User: This nanobody is designed against a ChsH2 rubredoxin-like zinc ribbon domain-containing protein from Acidiplasma. How does the starting design sit on it?

Target: MNEMEIYSIYKDYFANSMLPYIKCKNCDYSFYYPRNRCPQCGSDKIEIKKSSGTGEIYSYTVFNNSIWAIVSFPEGFRLYMNIDSAGEPDIGKKIKIKFIDGRPYGSC

Starting design: QVQLVETGGGLVQPGGSLRLSCTASGFTDFEDVMTWYRQAPGKQRELVAVIEALFGTTNYTDSVRGRFTISRDNTKNMVYLQMNSLKPEDTAVYYCNVLNGDSWGQGTQVTVSS

Structure prediction before any mutation:
């Protein structure tokens, strides 16, 4: 599987309001950014999986009236996203993924 | 190990343009958001621009919006900052990083003076 195929699969996940991630079958490492090899061990034995869509804020920056956060997911991966929040962000705050025009956002 | 190399800085007159480049490597978890920061003499390092990998979503601090453009080439692990209509207030050392990264390169000096 090449990276272009992974991007295509990710696009289909987003179109169906599903958050994808990749799990390495060799070392069990989970990651988000599309790669056809595990960034930890280099194996090409990877699997694209569906996330629960619930995570927590690992770190964040308030930047020009928006919240930009690294969100940690129980599946073991982290990703960067906008947080659409009426309240204050905080490290450890639970978020749920929502999709707007096929793009994932965090909601709390 | 994380390596960040910034280039493209220089001396330019007000109204001029510069294009900064960044190579970033060694990340295992987070290559999906790249940023540019700047630090002027005697000031705290400030976030200038961000770019997300999959959708190319960008954001900018208000003082550079409309003048600066962040872009990335994921096939080359390159991040760029096109700076137009430069002002003396843009004088700073510019650094690239991942969002909330704590390892820093040497940066590249941008000096805007008449």
């Amino acid at each position: 599987m090449n990276e272009m195929e992974i991007y295509s699969i990710y696009k289909d996940y987003f179109a169906n309001s599903m958050l994808p991630y990749i799990k390495c079958k060799n070392c069990d490492y989970s990651f988000y950014y599309p790669r056809n090899r595990c960034p930890q061990c280099g194996s090409d034995k990877i699997e694209i999986k569906k996330s629960s869509g619930t995570g927590e804020i690992y770190s964040y920056t308030v930047f020009n009236n928006s919240i930009w956060a690294i969100v940690s997911f129980p599946e073991g991966f982290r990703l960067y996203m906008n947080i659409d929040s009426a309240g204050e962000p905080d490290i450890g705050k639970k978020i749920k993924i929502k999709f707007i025009d096929g793009r994932p956002y965090g909601s709390c | 190990q994380v390596q960040l190399v910034e280039t493209g800085g220089g001396l330019v007159q007000p109204g001029g343009s510069l294009r900064l480049s960044c190579t970033a490597s060694g990340f295992t978890d987070f290559e999906d958001v790249m940023t540019w920061y700047r630090q002027a003499p005697g000031k705290q390092r400030e976030l200038v621009a961000v770019i997300e990998a999959l959708f190319g979503t960008t954001n900018y601090t208000d003082s550079v919006r409309g003048r600066f453009t962040i872009s990335r080439d994921n096939t080359k692990n390159m991040v760029y900052l096109q700076m137009n209509s430069l002002k003396p207030e843009d004088t700073a050392v510019y650094y690239c990083n991942v969002l909330n990264g704590d390892s820093w390169g040497q940066g590249t000096q941008v000096t805007v003076s008449s």

Expert: All structures and outcomes here come from computation, not measurement. Numbering is sequential along each chain, with no antibody scheme.

The binder covers a largely aromatic surface. CDR1 meets the target's Arg35, Ile70, Arg78 and Tyr80. In CDR2, Leu54 and Phe55 share the target's Phe14, while Val50 and nearby framework residues surround its Phe63. CDR3 reaches the target's Thr61, Trp68 and Tyr80.

User: The binder's Asp32 hydrogen-bonds to the backbone of the target's Tyr80. Does D32Y leave predicted binding better or worse?

Expert: Neither; it looks about equal, so the start remains the working design. The new ring packs against the target's Tyr33, but the hydrogen bond goes, as does the salt bridge from the binder's Glu31 to the target's Arg35. Gain and loss may cancel.

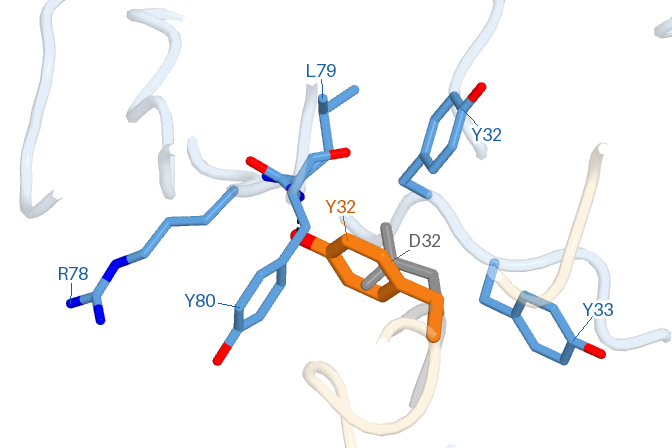
D32Y near the target's Tyr33 and Tyr80, with the old side chain gray, the new one orange and target residues blue. In every panel, a dashed line is a polar contact in that particular model; the description keeps to bonds found in a majority of the models.

User: The binder's Thr28 grazes the target's Tyr29 and Pro39. Is T28F predicted to bind more strongly?

Expert: No, it appears to bind more weakly and is dropped. The ring finds no steady partner, and the binder's Phe30 leaves the target's Ile70. The extra bulk may disturb CDR1.

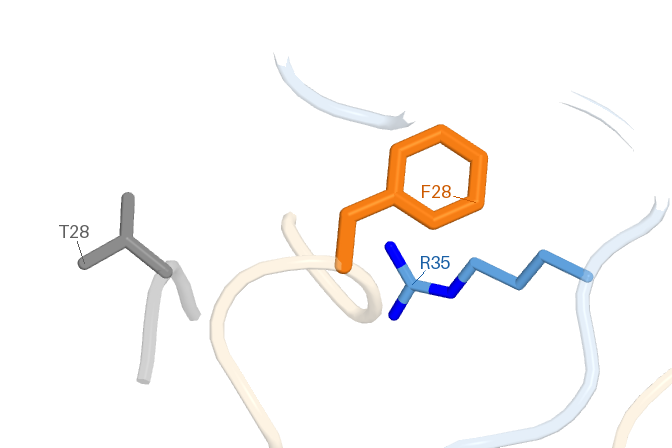
T28F and the target's Arg35, with the old binder overlaid on the new pose.

User: The binder's Asn100 hydrogen-bonds to the target's Thr61. What would you expect from N100L?

Expert: Expect roughly unchanged binding, so the working design stays. Leucine gives up the hydrogen bond and packs on the target's Ile70, which the binder's Phe30 no longer touches. That looks like an even trade.

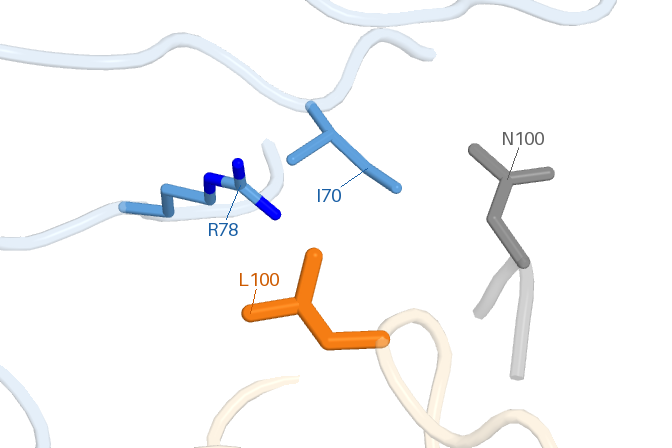
N100L with the target's Ile70 and Arg78, the old binder overlaid on the new pose.

User: The binder's Asp29 just brushes the target's Tyr29. With D29N, would the complex be more or less stable?

Expert: Less stable, by prediction, so it is set aside. The variant has no reliable pose from which to read contacts. Losing a negative charge near the target's Arg78 might matter, but that is a guess.

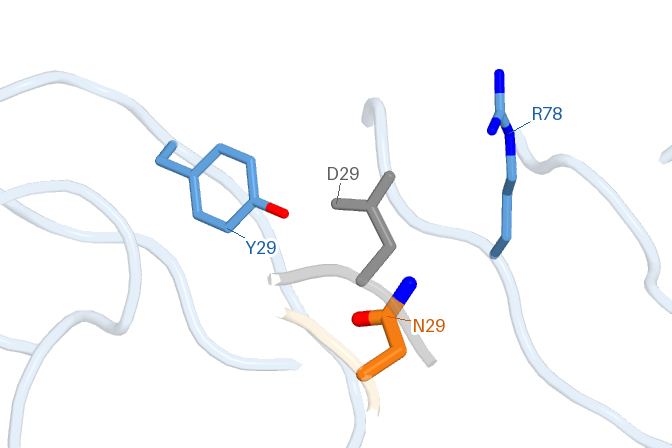
D29N overlaid on the earlier pose, with the target's Tyr29 and Arg78.

User: Back at the binder's Asn100, with its bond to the target's Thr61, does N100M make predicted binding better or worse?

Expert: Better, and it joins the working design. Methionine packs against the target's Ser59, Tyr60, Thr61, Ala69, Ile70 and Tyr80. Its long, flexible, unbranched chain probably enters a recess that leucine cannot fill. Elsewhere, the binder's Asn59 replaces its Asp62 in bonding to the target's Asn64, and its Thr57 packs on the target's Arg103.

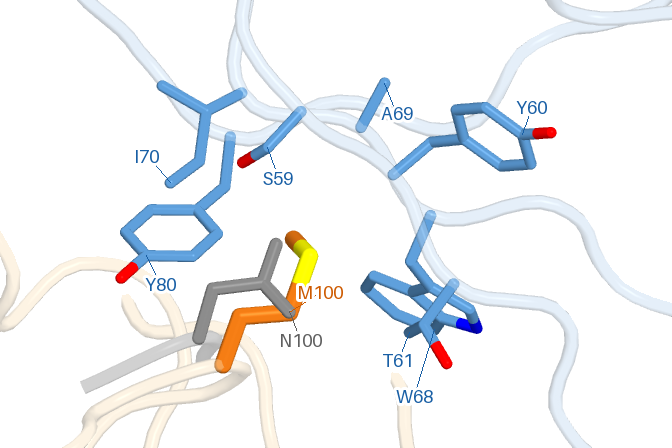
N100M among the target's Ser59, Tyr60, Thr61, Ala69, Ile70 and Tyr80.

User: The binder's Val50 rests against the target's Phe63 and Trp68. Is V50L predicted to bind more strongly?

Expert: Yes, it appears to, and the change is kept. Leucine touches the same rings, and its longer reach plausibly fills the space beside them more snugly. The binder's Thr57 stops packing on the target's Arg103.

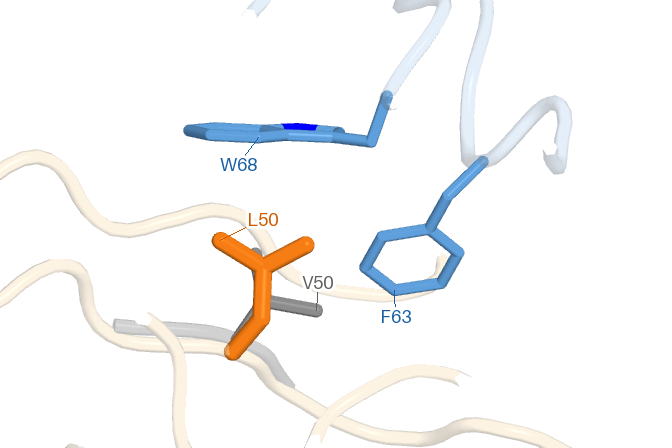
V50L beside the target's Phe63 and Trp68.

User: The binder's Phe55 packs against the target's Phe14, Arg103 and Pro104. What would you expect from F55I?

Expert: Expect much weaker binding, so Phe55 stays. Isoleucine keeps the same partners, so the contacts alone don't explain the drop. A broad, flat ring may cover them better than a smaller, branched chain.

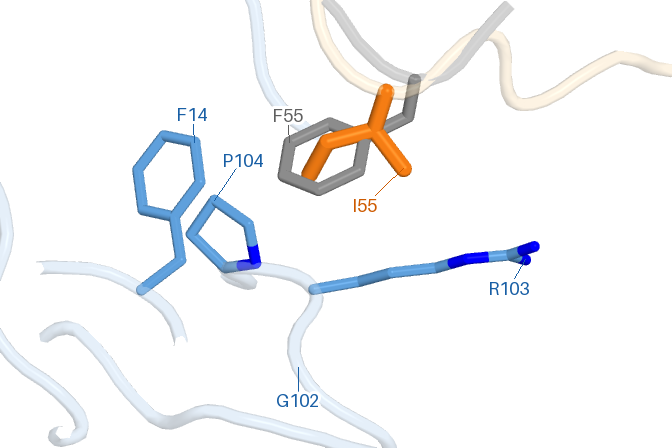
F55I with the target's Phe14, Arg103 and Pro104.

User: The binder's Leu54 nestles among the target's Tyr7, Tyr32 and Pro34. Would L54R make the complex more or less stable?

Expert: Far less stable in the prediction, and it is discarded. The binder adopts a different pose, where arginine forms a salt bridge with the target's Glu3 but lies near its positive Arg35. Lost hydrophobic packing and charge repulsion probably outweigh the bridge.

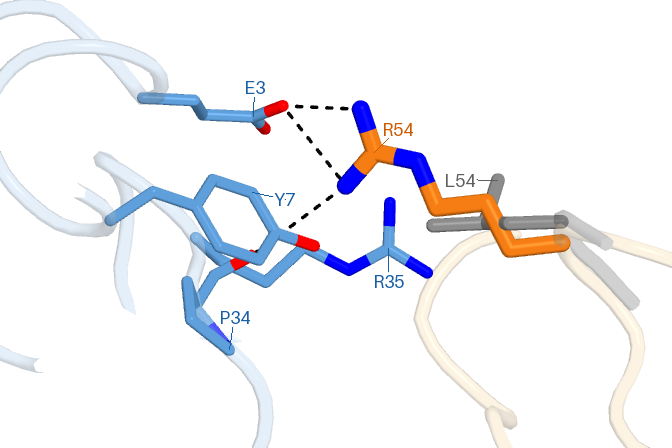
L54R with the target's Glu3, Tyr7, Pro34 and Arg35, the old binder overlaid on the new pose.

User: The binder's Val33 now touches the target's Trp68 and Tyr80. Is predicted binding better or worse with V33I?

Expert: Worse, so valine remains. Isoleucine meets the same rings, leaving no clear explanation. The space may be too tight for another carbon.

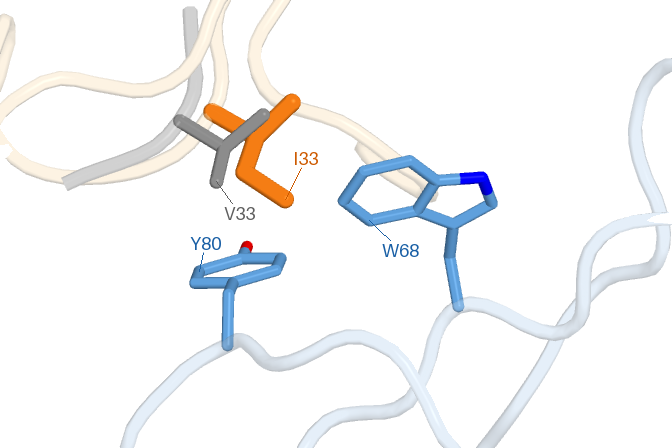
V33I against the target's Trp68 and Tyr80.

User: The binder's Met100 lies against the target's Ser59 to Thr61, Ala69, Ile70 and Tyr80. Is M100V predicted to bind more strongly?

Expert: No, it appears to bind far more weakly, so methionine stays. Valine reaches only Ile70, and the binder's Leu99 loses a backbone hydrogen bond to the target's Tyr80. The binder's Asp32 picks up the target's Tyr32, apparently little compensation. As with leucine, being hydrophobic seems insufficient without reach.

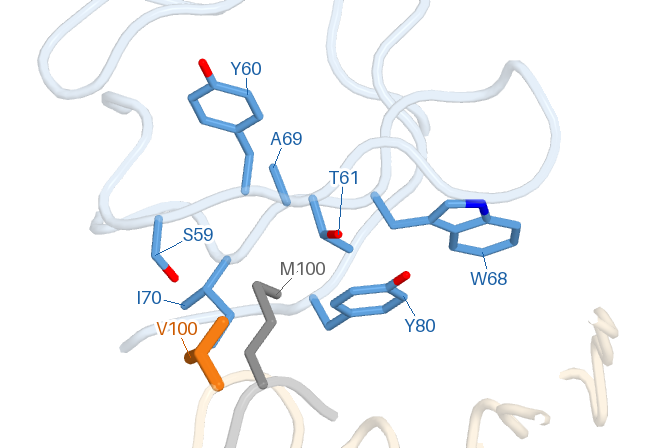
M100V with the target's Ser59, Tyr60, Thr61, Ala69, Ile70 and Tyr80.

User: By now the binder's Glu31 has no steady contact with the target. What would you expect from E31P?

Expert: Expect stronger binding, probably, and it enters the working design. Proline has no steady partner either, but the binder's Phe30 gains packing on the target's Tyr33 and Arg35, and its Val98 on the target's Tyr80. Proline restricts the backbone, so it may hold CDR1 in a favorable shape.

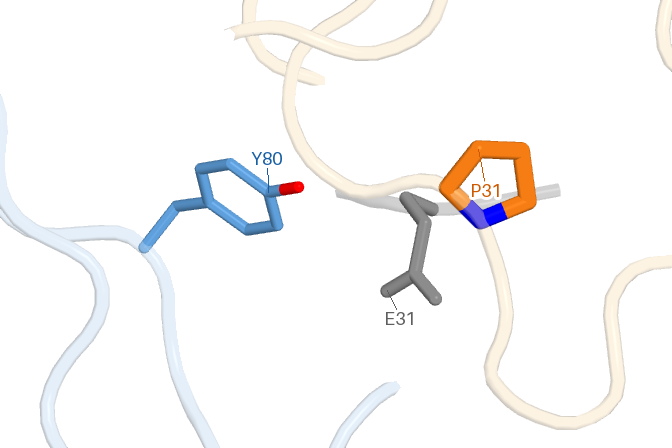
E31P shown with the target's Tyr80.

User: The binder's Asn59 packs on the target's Phe63 and hydrogen-bonds to its Asn64. With N59Y, would the complex be more or less stable?

Expert: It is modelled as less stable, so asparagine stays. Tyrosine packs on the target's Phe63 and Trp68 but lacks the hydrogen bond, and the binder's Phe30 leaves the target's Arg35. The polar link seems worth more than another ring here.

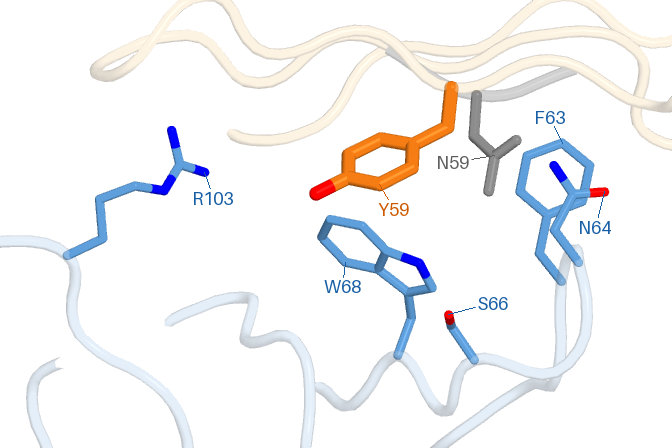
N59Y near the target's Phe63, Asn64 and Trp68.

User: The binder's Leu50 packs against the target's Phe63 and Trp68. Does reverting it with L50V leave predicted binding better or worse?

Expert: Much worse, so leucine is retained. No dependable pose emerges, although earlier designs with valine had one. The result fits a preference for leucine's reach, but contacts can't account for its size.

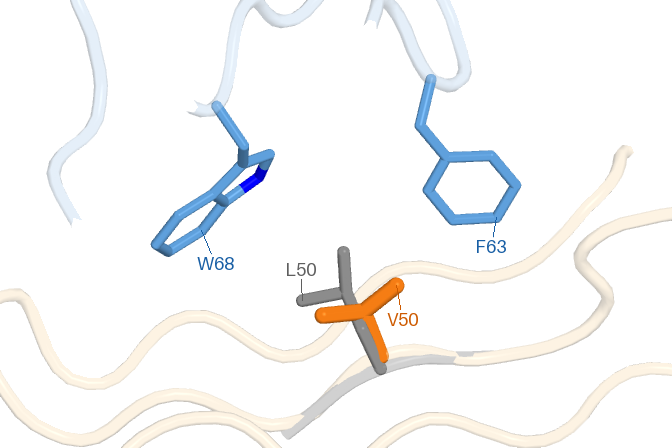
L50V overlaid on the earlier pose, with the target's Phe63 and Trp68.

User: The binder's Glu52 lies against the target's Trp68. Is E52N predicted to bind more strongly?

Expert: No, it appears to bind much more weakly and is dropped. The shorter asparagine makes no steady target contact. The binder's Thr57 also loses its hydrogen bond to the target's Arg103, and its Val98 leaves the target's Tyr80. Glutamate's length, charge or both may help seat CDR2.

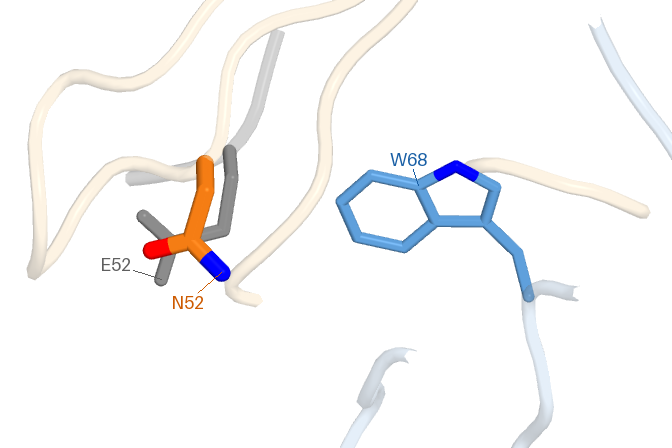
E52N beside the target's Trp68.

User: The binder's Val98 packs on the target's Tyr80. What would you expect from V98P?

Expert: Expect about the same binding, so the working design is unchanged. Proline only skims Tyr80, and the binder's Glu52 slips off the target's Trp68, while its Thr28 gains the target's Gln40. These shifts may balance out.

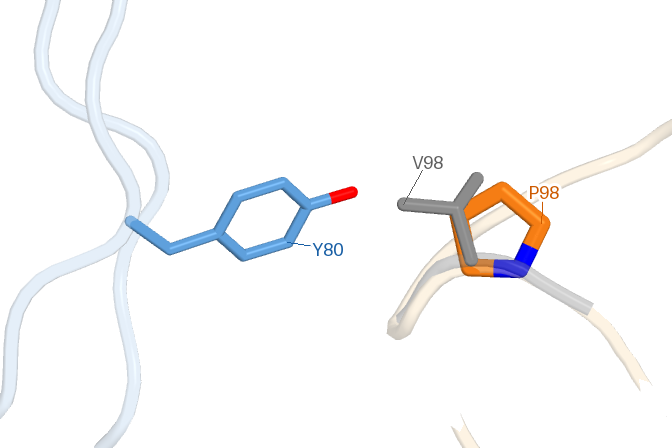
V98P next to the target's Tyr80.

User: The binder's Asp32 now packs against the target's Tyr80. Would D32G make the complex more or less stable?

Expert: More stable, as predicted, and the change is kept. Glycine only lightly touches the target's Tyr33 and Tyr80. The binder's Thr57 regains packing on the target's Arg103, while its Asn74 loses a hydrogen bond to the target's Tyr33. Since tyrosine was tolerated here earlier, crowding is an unlikely explanation. Glycine's backbone freedom may suit the loop beside Pro31, though the contacts don't settle it.

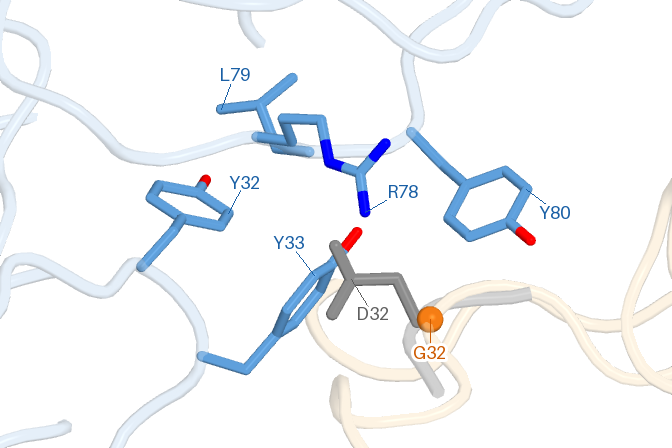
D32G near the target's Tyr33 and Tyr80.

User: Which design comes out best, and what does this target want from a binder?

Expert: The best carries N100M, V50L, E31P and D32G. It is predicted to bind far better than the start, with a confidently modelled interface.

Final design: QVQLVETGGGLVQPGGSLRLSCTASGFTDFPGVMTWYRQAPGKQRELVALIEALFGTTNYTDSVRGRFTISRDNTKNMVYLQMNSLKPEDTAVYYCNVLMGDSWGQGTQVTVSS

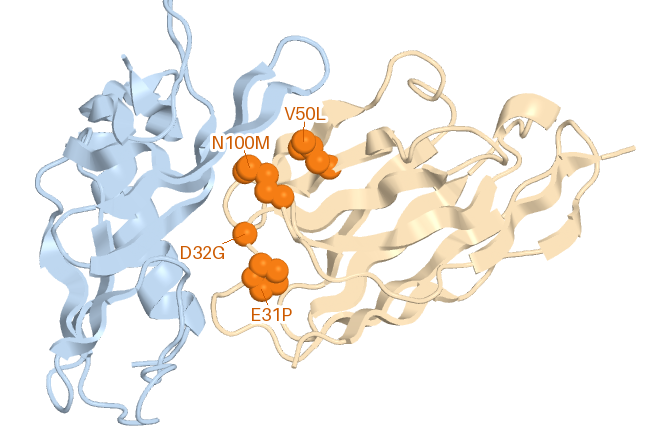
The final complex, with the target pale blue, the binder pale orange and side chains that differ from the start as orange spheres.

The predictions favor hydrophobic side chains closely fitted to the target's aromatic surface. On the binder, that means long, flexible Met100 between the target's Thr61, Ile70 and Tyr80, Leu50 against its Phe63 and Trp68, and compact Val33 against its Trp68 and Tyr80. They also favor Leu54 by the target's Tyr7, Tyr32 and Pro34, and aromatic Phe55 on its Phe14, Arg103 and Pro104.

Among the binder's polar residues, they favor keeping Glu52 against the target's Trp68, Asn59 bonded to its Asn64, and Asp29, which forms a salt bridge with its Arg78 in the final model. In CDR1, Pro31 and Gly32 seem to help through loop shape more than direct contact.

The predictions argue against valine at binder positions 50 or 100, isoleucine at 33 or 55, arginine at 54, asparagine at 29 or 52, and bulky rings at 28 or 59.